# Substitutions in a nanobody against an Acetobacteroides DUF5655 protein

A tryptophan on a β-strand is the most distinctive residue of this site on a DUF5655 domain-containing protein from Acetobacteroides. The binder is a 114-residue nanobody, numbered sequentially rather than by an antibody scheme. All structures and binding effects here come from computation, not measurement.

Target sequence: MNKLSSLYDEIRNYEKNLVKPCLITKDTDSSFEVWISKGNSSIFFSSIVLLPDRLTIKFNPNIIKDTFDYIPNSSTKYEYQVTETDIERNIDSRIKRTILDVLLFARNKS

Starting nanobody: DVQLQESGGGLVQAGGSLRLSCAASGSFDSEDTYGWWRQAPGKEREFVARINLAGNIELADSVKGRFTISIDSAENTLALQMNRLKPEDTAVYYCFAARWIMYWGQGTQVTVSS

This is the structural model for those sequences.
């Protein structure tokens, strides 16, 4: 199991325990997608995709702040990419903190 | 808000077919995903199928080869053709529309008798 796959499993499990009540719309070895359940609707929270050379993390742009920029190689302020080099630089705790901050921001907006 | 209304549910014998329809209050959007989930009594809601206007389709493994999903943009409806129905397909079927928020219909009952 490589570093990217281990991080994917770690982040997926972190979100499963953190985002409740939720609707999980994908949960495979390489793709995870979770929505916040809210009344008769659900609000997209995050999508995580494991690729051979990177882990991608996408958040709902309507629940994320500009200051969530600890994840390098961002193509947009709500889409992030993580390589093995980034993991070697010990950024995984920043990823979990960002996920928590996004969730708390999303809950307070409602 | 998108309002969705399902129709076409009912009672059918195992091996039979049903066609579900979902009428949307607004025009279908190229950025949205549409589809169906179902919920059997005492169980959690289960993904069935989804489609977008580009024609990308995903079906749950349990319904592949038996169910077909389609959009009729002229009629502004989403359809689920269900063939070779099994008692295990008995559920309330909900249509949905989703981009950043997922909206649900009120559901239509499908009952498959053995």
């Amino acid at each position: 199991m490589n570093k990217l796959s281990s991080l994917y499993d770690e982040i997926r499990n972190y979100e499963k325990n953190l985002v409740k009540p939720c609707l999980i719309t994908k949960d495979t070895d390489s793709s995870f997608e979770v929505w916040i359940s809210k009344g008769n609707s659900s609000i997209f929270f995050s999508s995580i995709v494991l690729l051979p050379d990177r882990l991608t993390i996408k958040f709902n742009p309507n629940i994320i702040k500009d200051t969530f920029d600890y994840i390098p190689n961002s193509s947009t302020k709500y889409e992030y990419q993580v390589t093995e080099t980034d993991i070697e630089r010990n950024i995984d705790s920043r990823i979990k903190r960002t996920i928590l901050d996004v969730l708390l921001f999303a809950r307070n907006k409602s | 808000d998108v309002q969705l209304q399902e129709s076409g549910g009912g009672l059918v014998q195992a091996g039979g077919s049903l066609r579900l329809s979902c009428a949307a209050s607004g025009s279908f959007d190229s950025e949205d995903t549409y589809g169906w989930w179902r919920q059997a009594p005492g169980k959690e809601r289960e993904f069935v199928a989804r489609i977008n206007l580009a024609g990308n389709i995903e079906l749950a493994d349990s319904v592949k080869g038996r169910f077909t999903i389609s959009i009729d943009s002229a009629e502004n409806t989403l359809a689920l053709q269900m063939n070779r129905l099994k008692p295990e397909d008995t559920a309330v079927y909900y249509c949905f529309a989703a981009r950043w928020i997922m909206y649900w219909g009120q559901g239509t009952q499908v009952t498959v008798s053995s």

That tryptophan is the target's Trp35, and the nanobody's CDR3 residues Ala98 and Met102 initially rest against it. Met102 and the nearby Trp100 also pair their backbones with the target's Ser42 and Phe44, respectively. In the nanobody framework, Trp37 contacts target Leu23 and Thr25, while Trp104 contacts Leu23.

Each round modifies the incumbent, the best design so far, and is judged against it.

## Round 1: arginine 50 to lysine, tryptophan 100 to arginine

With arginine 50 changed to lysine and tryptophan 100 to arginine, predicted binding is sharply reduced. The variant has no reliable bound structure. In the incumbent, CDR2 Arg50 sits near the target's similarly charged Lys26, and lysine keeps that charge. Trp100 lies against target Phe44, Lys58, Asn60 and Pro61, with a backbone hydrogen bond to Asn60. Replacing its ring with a positive charge beside Lys58 is a plausible cause, though the substitutions are not separated.

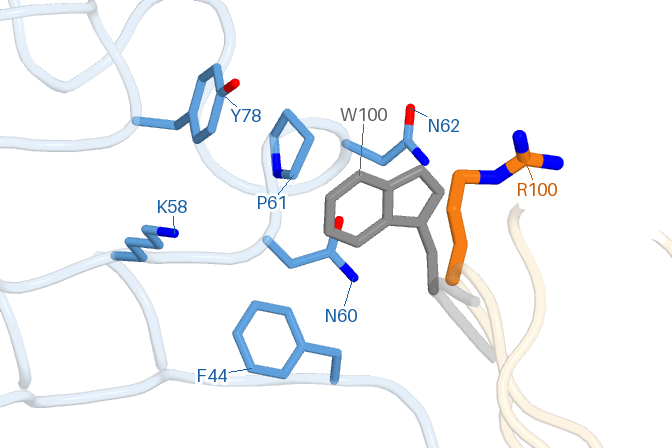
Tryptophan 100 to arginine, with the old side chain in gray, the new one in orange, and target Phe44, Lys58, Asn60, Pro61, Asn62 and Tyr78 in blue. Throughout, dashed lines are the polar contacts of just the one model drawn; the text counts only contacts that most of the models share.

## Round 2: glutamate 58 to lysine, arginine 99 to glutamine

Changing the nanobody's glutamate 58 to lysine and arginine 99 to glutamine makes the modelled interface deteriorate severely. No dependable pose remains. CDR2 Glu58 only grazes target Lys26, and CDR3 Arg99 just brushes Trp35 and Phe44. Reversing the charge near Lys26 could be unfavorable, but such faint contacts explain little.

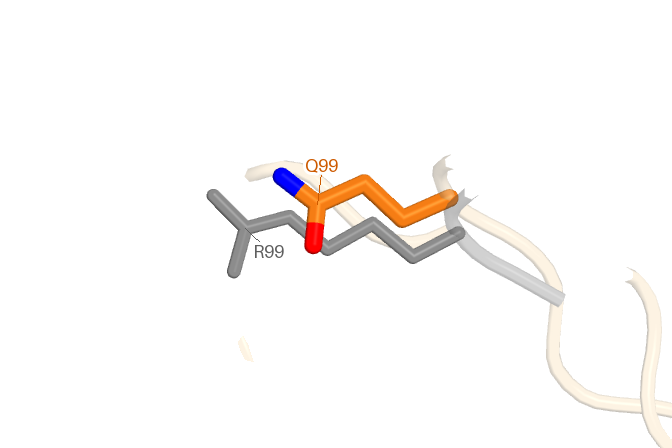
Arginine 99 to glutamine, with no target residue near enough to show.

## Round 3: asparagine 56 to arginine, alanine 98 to serine

Asparagine 56 becomes arginine and alanine 98 becomes serine, and predicted affinity decreases steeply. The variant cannot be placed with confidence. Asn56, in CDR2, has no consistent contact to lose, whereas Ala98 presses against target Trp35. A larger, polar side chain may fit poorly there, although Arg56 could also contribute.

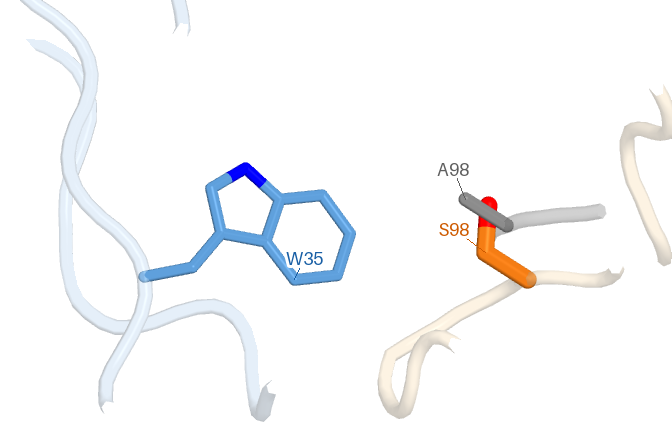
Alanine 98 to serine beside the target's Trp35.

## Round 4: glutamate 58 to threonine, alanine 98 to lysine

Pairing glutamate 58 to threonine with alanine 98 to lysine greatly reduces predicted binding. The binding mode becomes uncertain. Threonine removes a negative charge near target Lys26, while lysine puts a long, charged chain where a methyl group meets Trp35. Crowding at position 98 would fit both this round and the previous one, but neither isolates it.

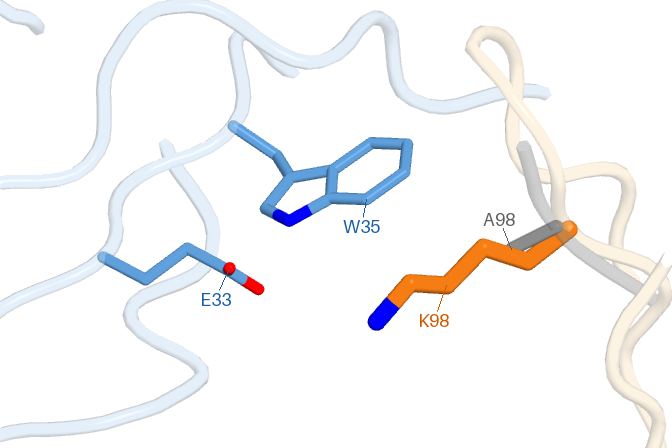
Alanine 98 to lysine near target Glu33 and Trp35.

## Round 5: arginine 99 to serine, methionine 102 to leucine

When arginine 99 goes to serine and methionine 102 to leucine, the modelled interface deteriorates badly. No trustworthy complex emerges. Arg99 is peripheral, but Met102 lies against target Leu23 and Trp35. Leucine is also hydrophobic, yet its shorter, branched shape may cover that surface less well. Either substitution could be responsible.

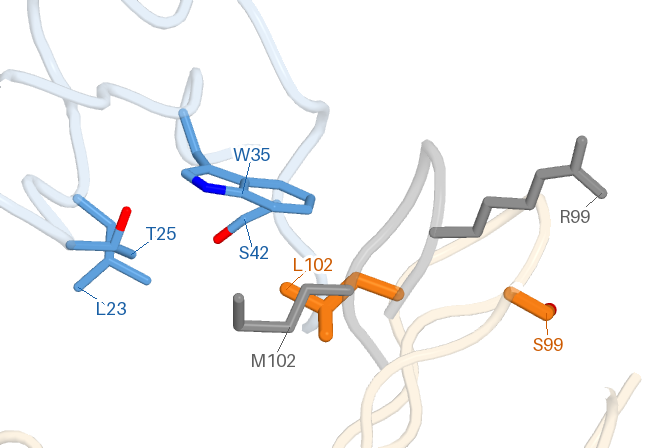
Methionine 102 to leucine and arginine 99 to serine, overlaid on the earlier design's pose with target Leu23, Thr25, Trp35 and Ser42.

## Round 6: tryptophan 100 to methionine

Tryptophan 100 to methionine, on its own, causes a large decrease in predicted affinity. The pose is no longer well defined. Methionine has the same backbone groups for pairing with target Phe44 and adds no charge, so hydrophobicity alone seems insufficient. The broad, rigid indole probably matters for spanning Phe44, Lys58, Asn60 and Pro61, which also fits the arginine result.

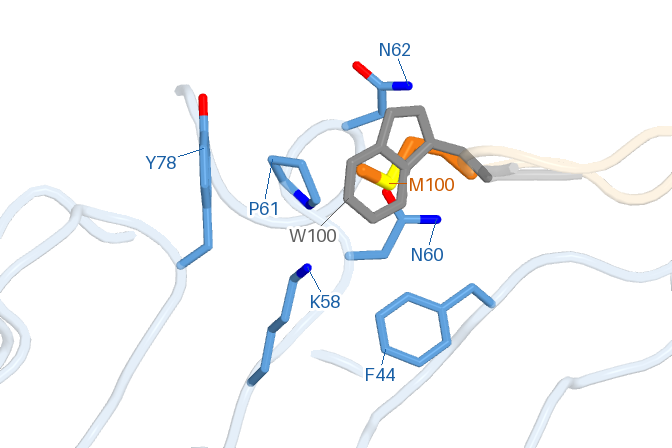
Tryptophan 100 to methionine among target Phe44, Lys58, Asn60, Pro61, Asn62 and Tyr78.

## Round 7: threonine 33 to lysine, isoleucine 57 to threonine

With threonine 33 changed to lysine and isoleucine 57 to threonine, predicted binding is reduced. The variant lacks a convincing pose. Neither CDR1 Thr33 nor CDR2 Ile57 touches the target consistently in the incumbent, so the contacts offer no explanation.

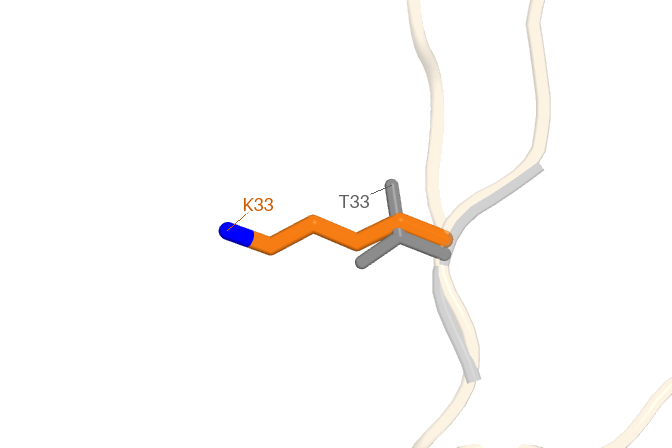
Threonine 33 to lysine, with no target residue within drawing range.

## Round 8: isoleucine 101 to threonine, methionine 102 to tryptophan

Isoleucine 101 becomes threonine and methionine 102 becomes tryptophan, and the modelled interface improves. Trp102 retains methionine's contacts with target Leu23 and Trp35 and the backbone bond to Ser42, and now also packs against Thr25 and Ser42. Thr101, like isoleucine, only skims Trp35, Ser41 and Ser42, adding a faint touch on Ile43.

Elsewhere, the nanobody's Trp37 loses its packing on Leu23, and Trp100 loses its hydrogen bond to Asn60. The wider coverage of the new ring may outweigh these losses, though this round cannot divide the credit. Both substitutions enter the incumbent.

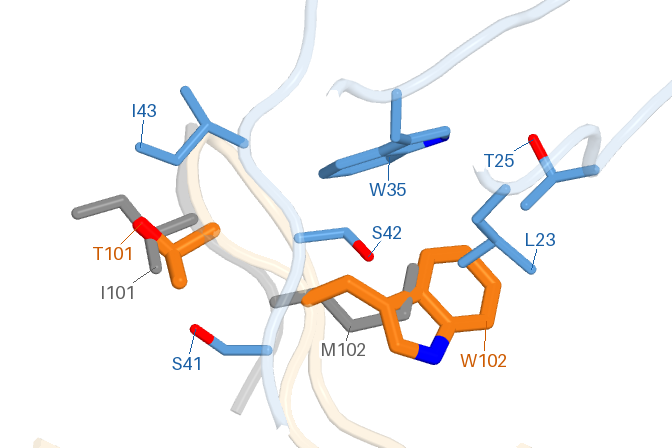
Methionine 102 to tryptophan and isoleucine 101 to threonine, with target Leu23, Thr25, Trp35, Ser41, Ser42 and Ile43.

## Round 9: glutamate 58 to tyrosine

Switching the nanobody's glutamate 58 to tyrosine sharply decreases predicted affinity. No reliable pose is found. Glu58 has no persistent target contact in this incumbent, so the cause is unclear. All three replacements so far remove its negative charge, hinting at a longer-range attraction to target Lys26.

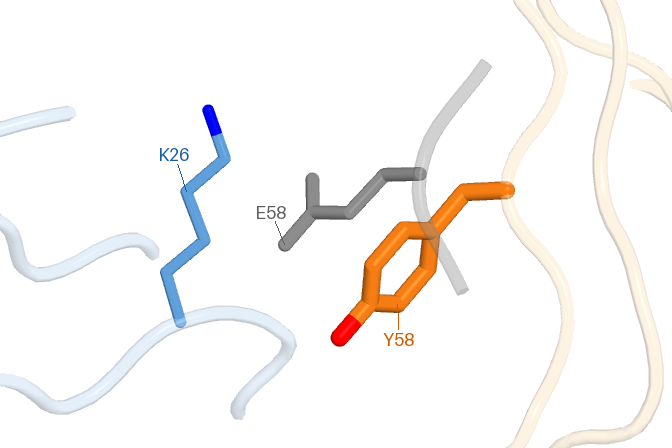
Glutamate 58 to tyrosine near the target's Lys26.

## Round 10: threonine 101 to leucine

After threonine 101 is changed to leucine, the modelled interface deteriorates markedly. The placement becomes unreliable, although Thr101 makes only glancing contacts with target Trp35 and Ser41 through Ile43. Threonine and the original isoleucine both branch at the β-carbon, which favors an extended backbone. Leucine does not, so it may hold this stretch less well for pairing with the target strand.

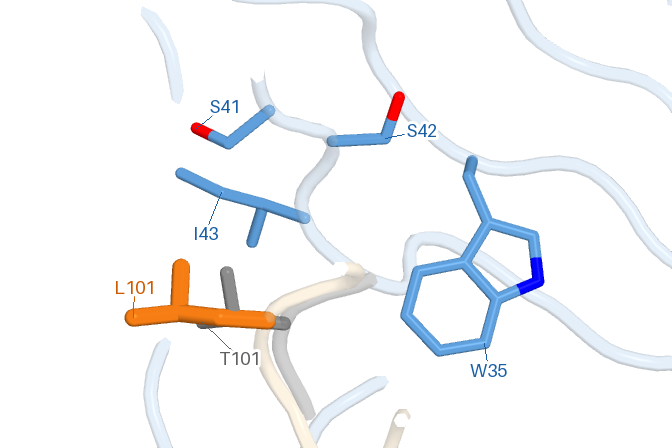
Threonine 101 to leucine beside target Trp35, Ser41, Ser42 and Ile43.

## Round 11: arginine 50 to proline, arginine 99 to lysine

Arginine 50 to proline, together with arginine 99 to lysine, leaves predicted binding much reduced. There is no credible bound arrangement. Proline removes the like-charge pairing with target Lys26, but it lacks a backbone NH and could distort the nanobody's own strand. Lysine keeps the charge at position 99, which only grazes Trp35 and Phe44. The contacts do not settle which matters.

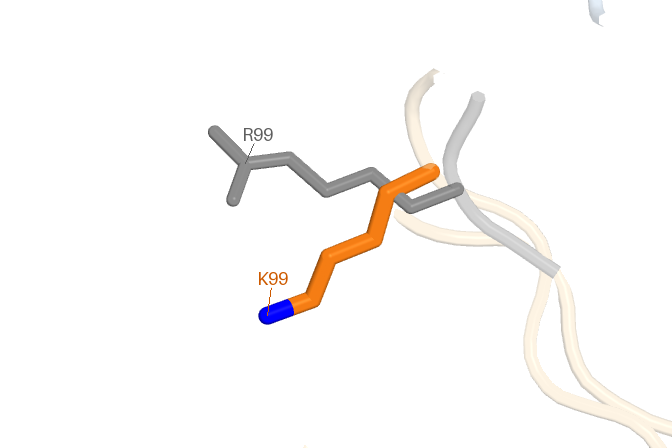
Arginine 99 to lysine, with no target residue close enough to appear.

## Round 12: threonine 101 to arginine

Predicted affinity decreases heavily when threonine 101 becomes arginine. The complex again has no dependable geometry. Arginine, like leucine, lacks β-branching, and it brings a positive charge near target Lys38. Either feature might count for more than threonine's light contacts.

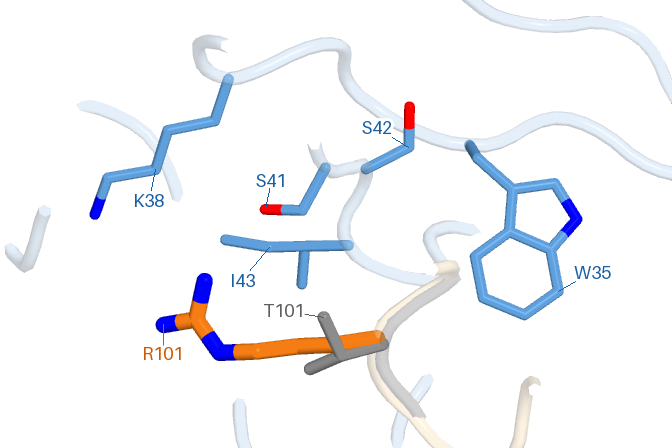
Threonine 101 to arginine, with target Trp35, Lys38, Ser41, Ser42 and Ile43.

## Round 13: alanine 98 to glycine

With alanine 98 changed to glycine, the modelled interface improves greatly. Position 98 itself gives up its packing on target Trp35 and makes no stable contact. The gains appear elsewhere: Trp100 recovers its backbone hydrogen bond to Asn60, and Trp104 forms hydrogen bonds with target Asn40, including backbone-to-backbone pairing.

Removing the methyl group probably gives CDR3 room or flexibility to settle along the target strand. That reading also fits the results with the larger serine and lysine. Gly98 joins the incumbent.

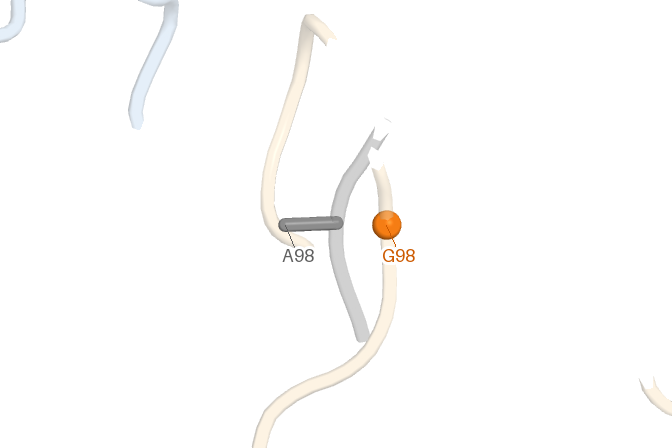
Alanine 98 to glycine, with the old binder overlaid on the new pose and no target residue near enough to draw.

## Round 14: tryptophan 102 to serine

Replacing tryptophan 102 with serine strongly reduces predicted binding. The variant has no well-supported pose. In the incumbent, the indole covers target Leu23, Thr25 and Trp35. A small hydroxyl-bearing side chain presumably leaves that largely nonpolar surface bare.

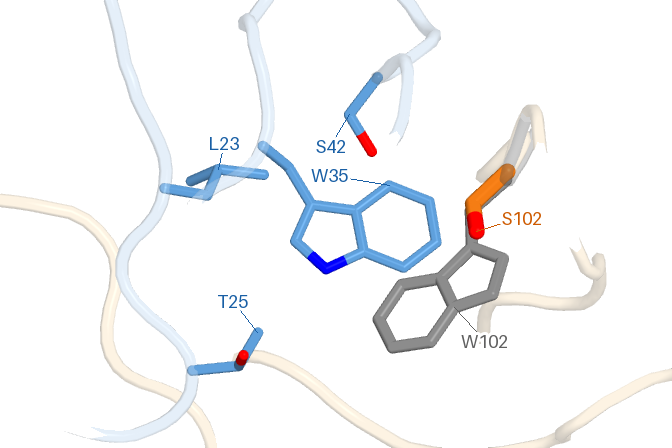
Tryptophan 102 to serine opposite target Leu23, Thr25, Trp35 and Ser42.

## Round 15: tryptophan 102 to arginine

Tryptophan 102 to arginine makes the modelled interface deteriorate substantially. Arg102 still packs on target Trp35 and keeps the backbone bond to Ser42, but the packing on Leu23 and Thr25 disappears. The nanobody's Trp104 also stops packing against Asn40. Arginine can lie along an aromatic ring, but apparently cannot replace the indole's nonpolar breadth.

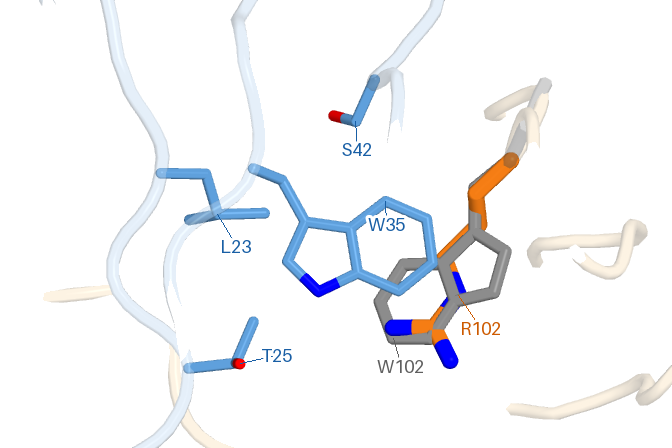
Tryptophan 102 to arginine, with target Leu23, Thr25, Trp35 and Ser42.

## Round 16: arginine 99 to isoleucine, threonine 101 to serine

Arginine 99 goes to isoleucine and threonine 101 to serine, and predicted affinity decreases by a wide margin. The contacts change too little to explain it: Ile99 brushes target Trp35 as arginine does, and Ser101 loses only a faint touch on Ser41. Lost β-branching at 101 is one possibility. However, every variant replacing Arg99 also fares poorly in the predictions, always alongside another substitution.

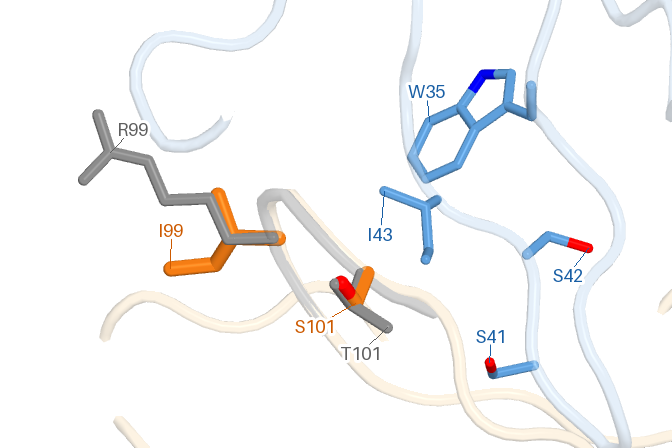
Threonine 101 to serine and arginine 99 to isoleucine near target Trp35, Ser41, Ser42 and Ile43.

## Round 17: isoleucine 57 to threonine, tryptophan 102 to methionine

Combining isoleucine 57 to threonine with tryptophan 102 to methionine reduces predicted binding considerably. Position 57 has no lasting target contact with either side chain. Met102 keeps Trp35 and the backbone bond to Ser42 but no longer packs on Leu23 or Thr25. This resembles the arginine result and points to lost coverage, although Thr57 cannot be ruled out.

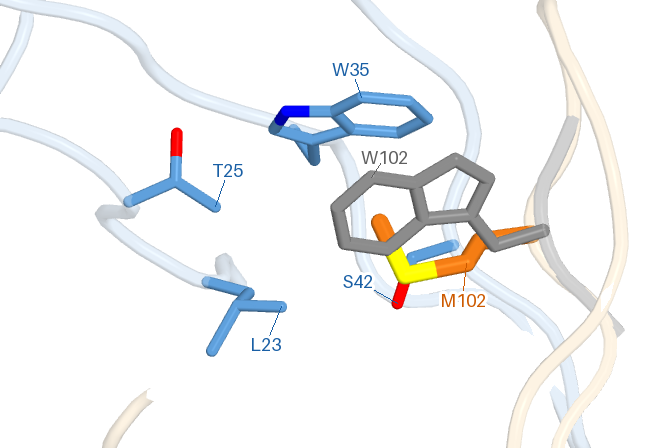
Tryptophan 102 to methionine beside target Leu23, Thr25, Trp35 and Ser42.

## The resulting design

The best design is the incumbent from round 13, carrying alanine 98 to glycine, isoleucine 101 to threonine and methionine 102 to tryptophan. Its interface is modelled with confidence, and its predicted binding is greatly improved over the start.

Final nanobody: DVQLQESGGGLVQAGGSLRLSCAASGSFDSEDTYGWWRQAPGKEREFVARINLAGNIELADSVKGRFTISIDSAENTLALQMNRLKPEDTAVYYCFAGRWTWYWGQGTQVTVSS

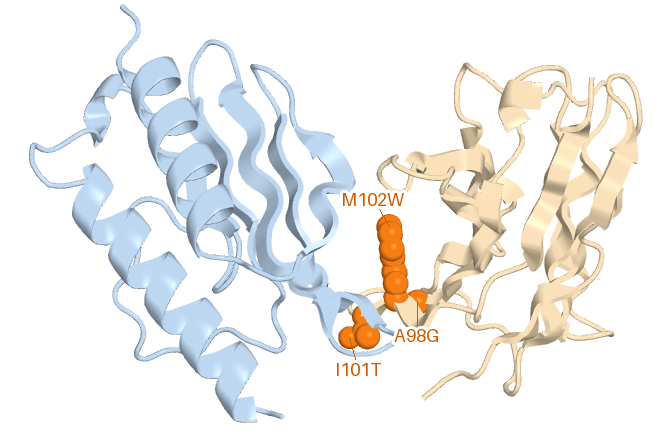
The whole final complex, with the target in pale blue, the binder in pale orange and the side chains that differ from the start as orange spheres.

## What this target wants from a binder

The predictions favor an extended binder segment that pairs its backbone with the target, through Trp100 to Phe44, Trp102 to Ser42 and Trp104 to Asn40. Positions 100 and 102 do best with tryptophan, the first covering target Phe44, Lys58, Asn60 and Pro61, and the second Leu23, Thr25 and Trp35. Smaller or charged replacements fare much worse in the models.

Other binder aromatics, not varied here, complete the surface. Trp37 meets Leu23 and Thr25, Tyr103 rests on Ser41, and Trp104 packs on Leu23, Asn40 and Ser41 while also hydrogen-bonding to Ser42.

The predictions also favor glycine at binder position 98 and a β-branched residue such as threonine at 101. They argue against bulk at 98, leucine or arginine at 101, and tyrosine in place of Glu58. More tentatively, they support keeping Arg50 and Arg99, since a residue with little direct contact is not necessarily free to change.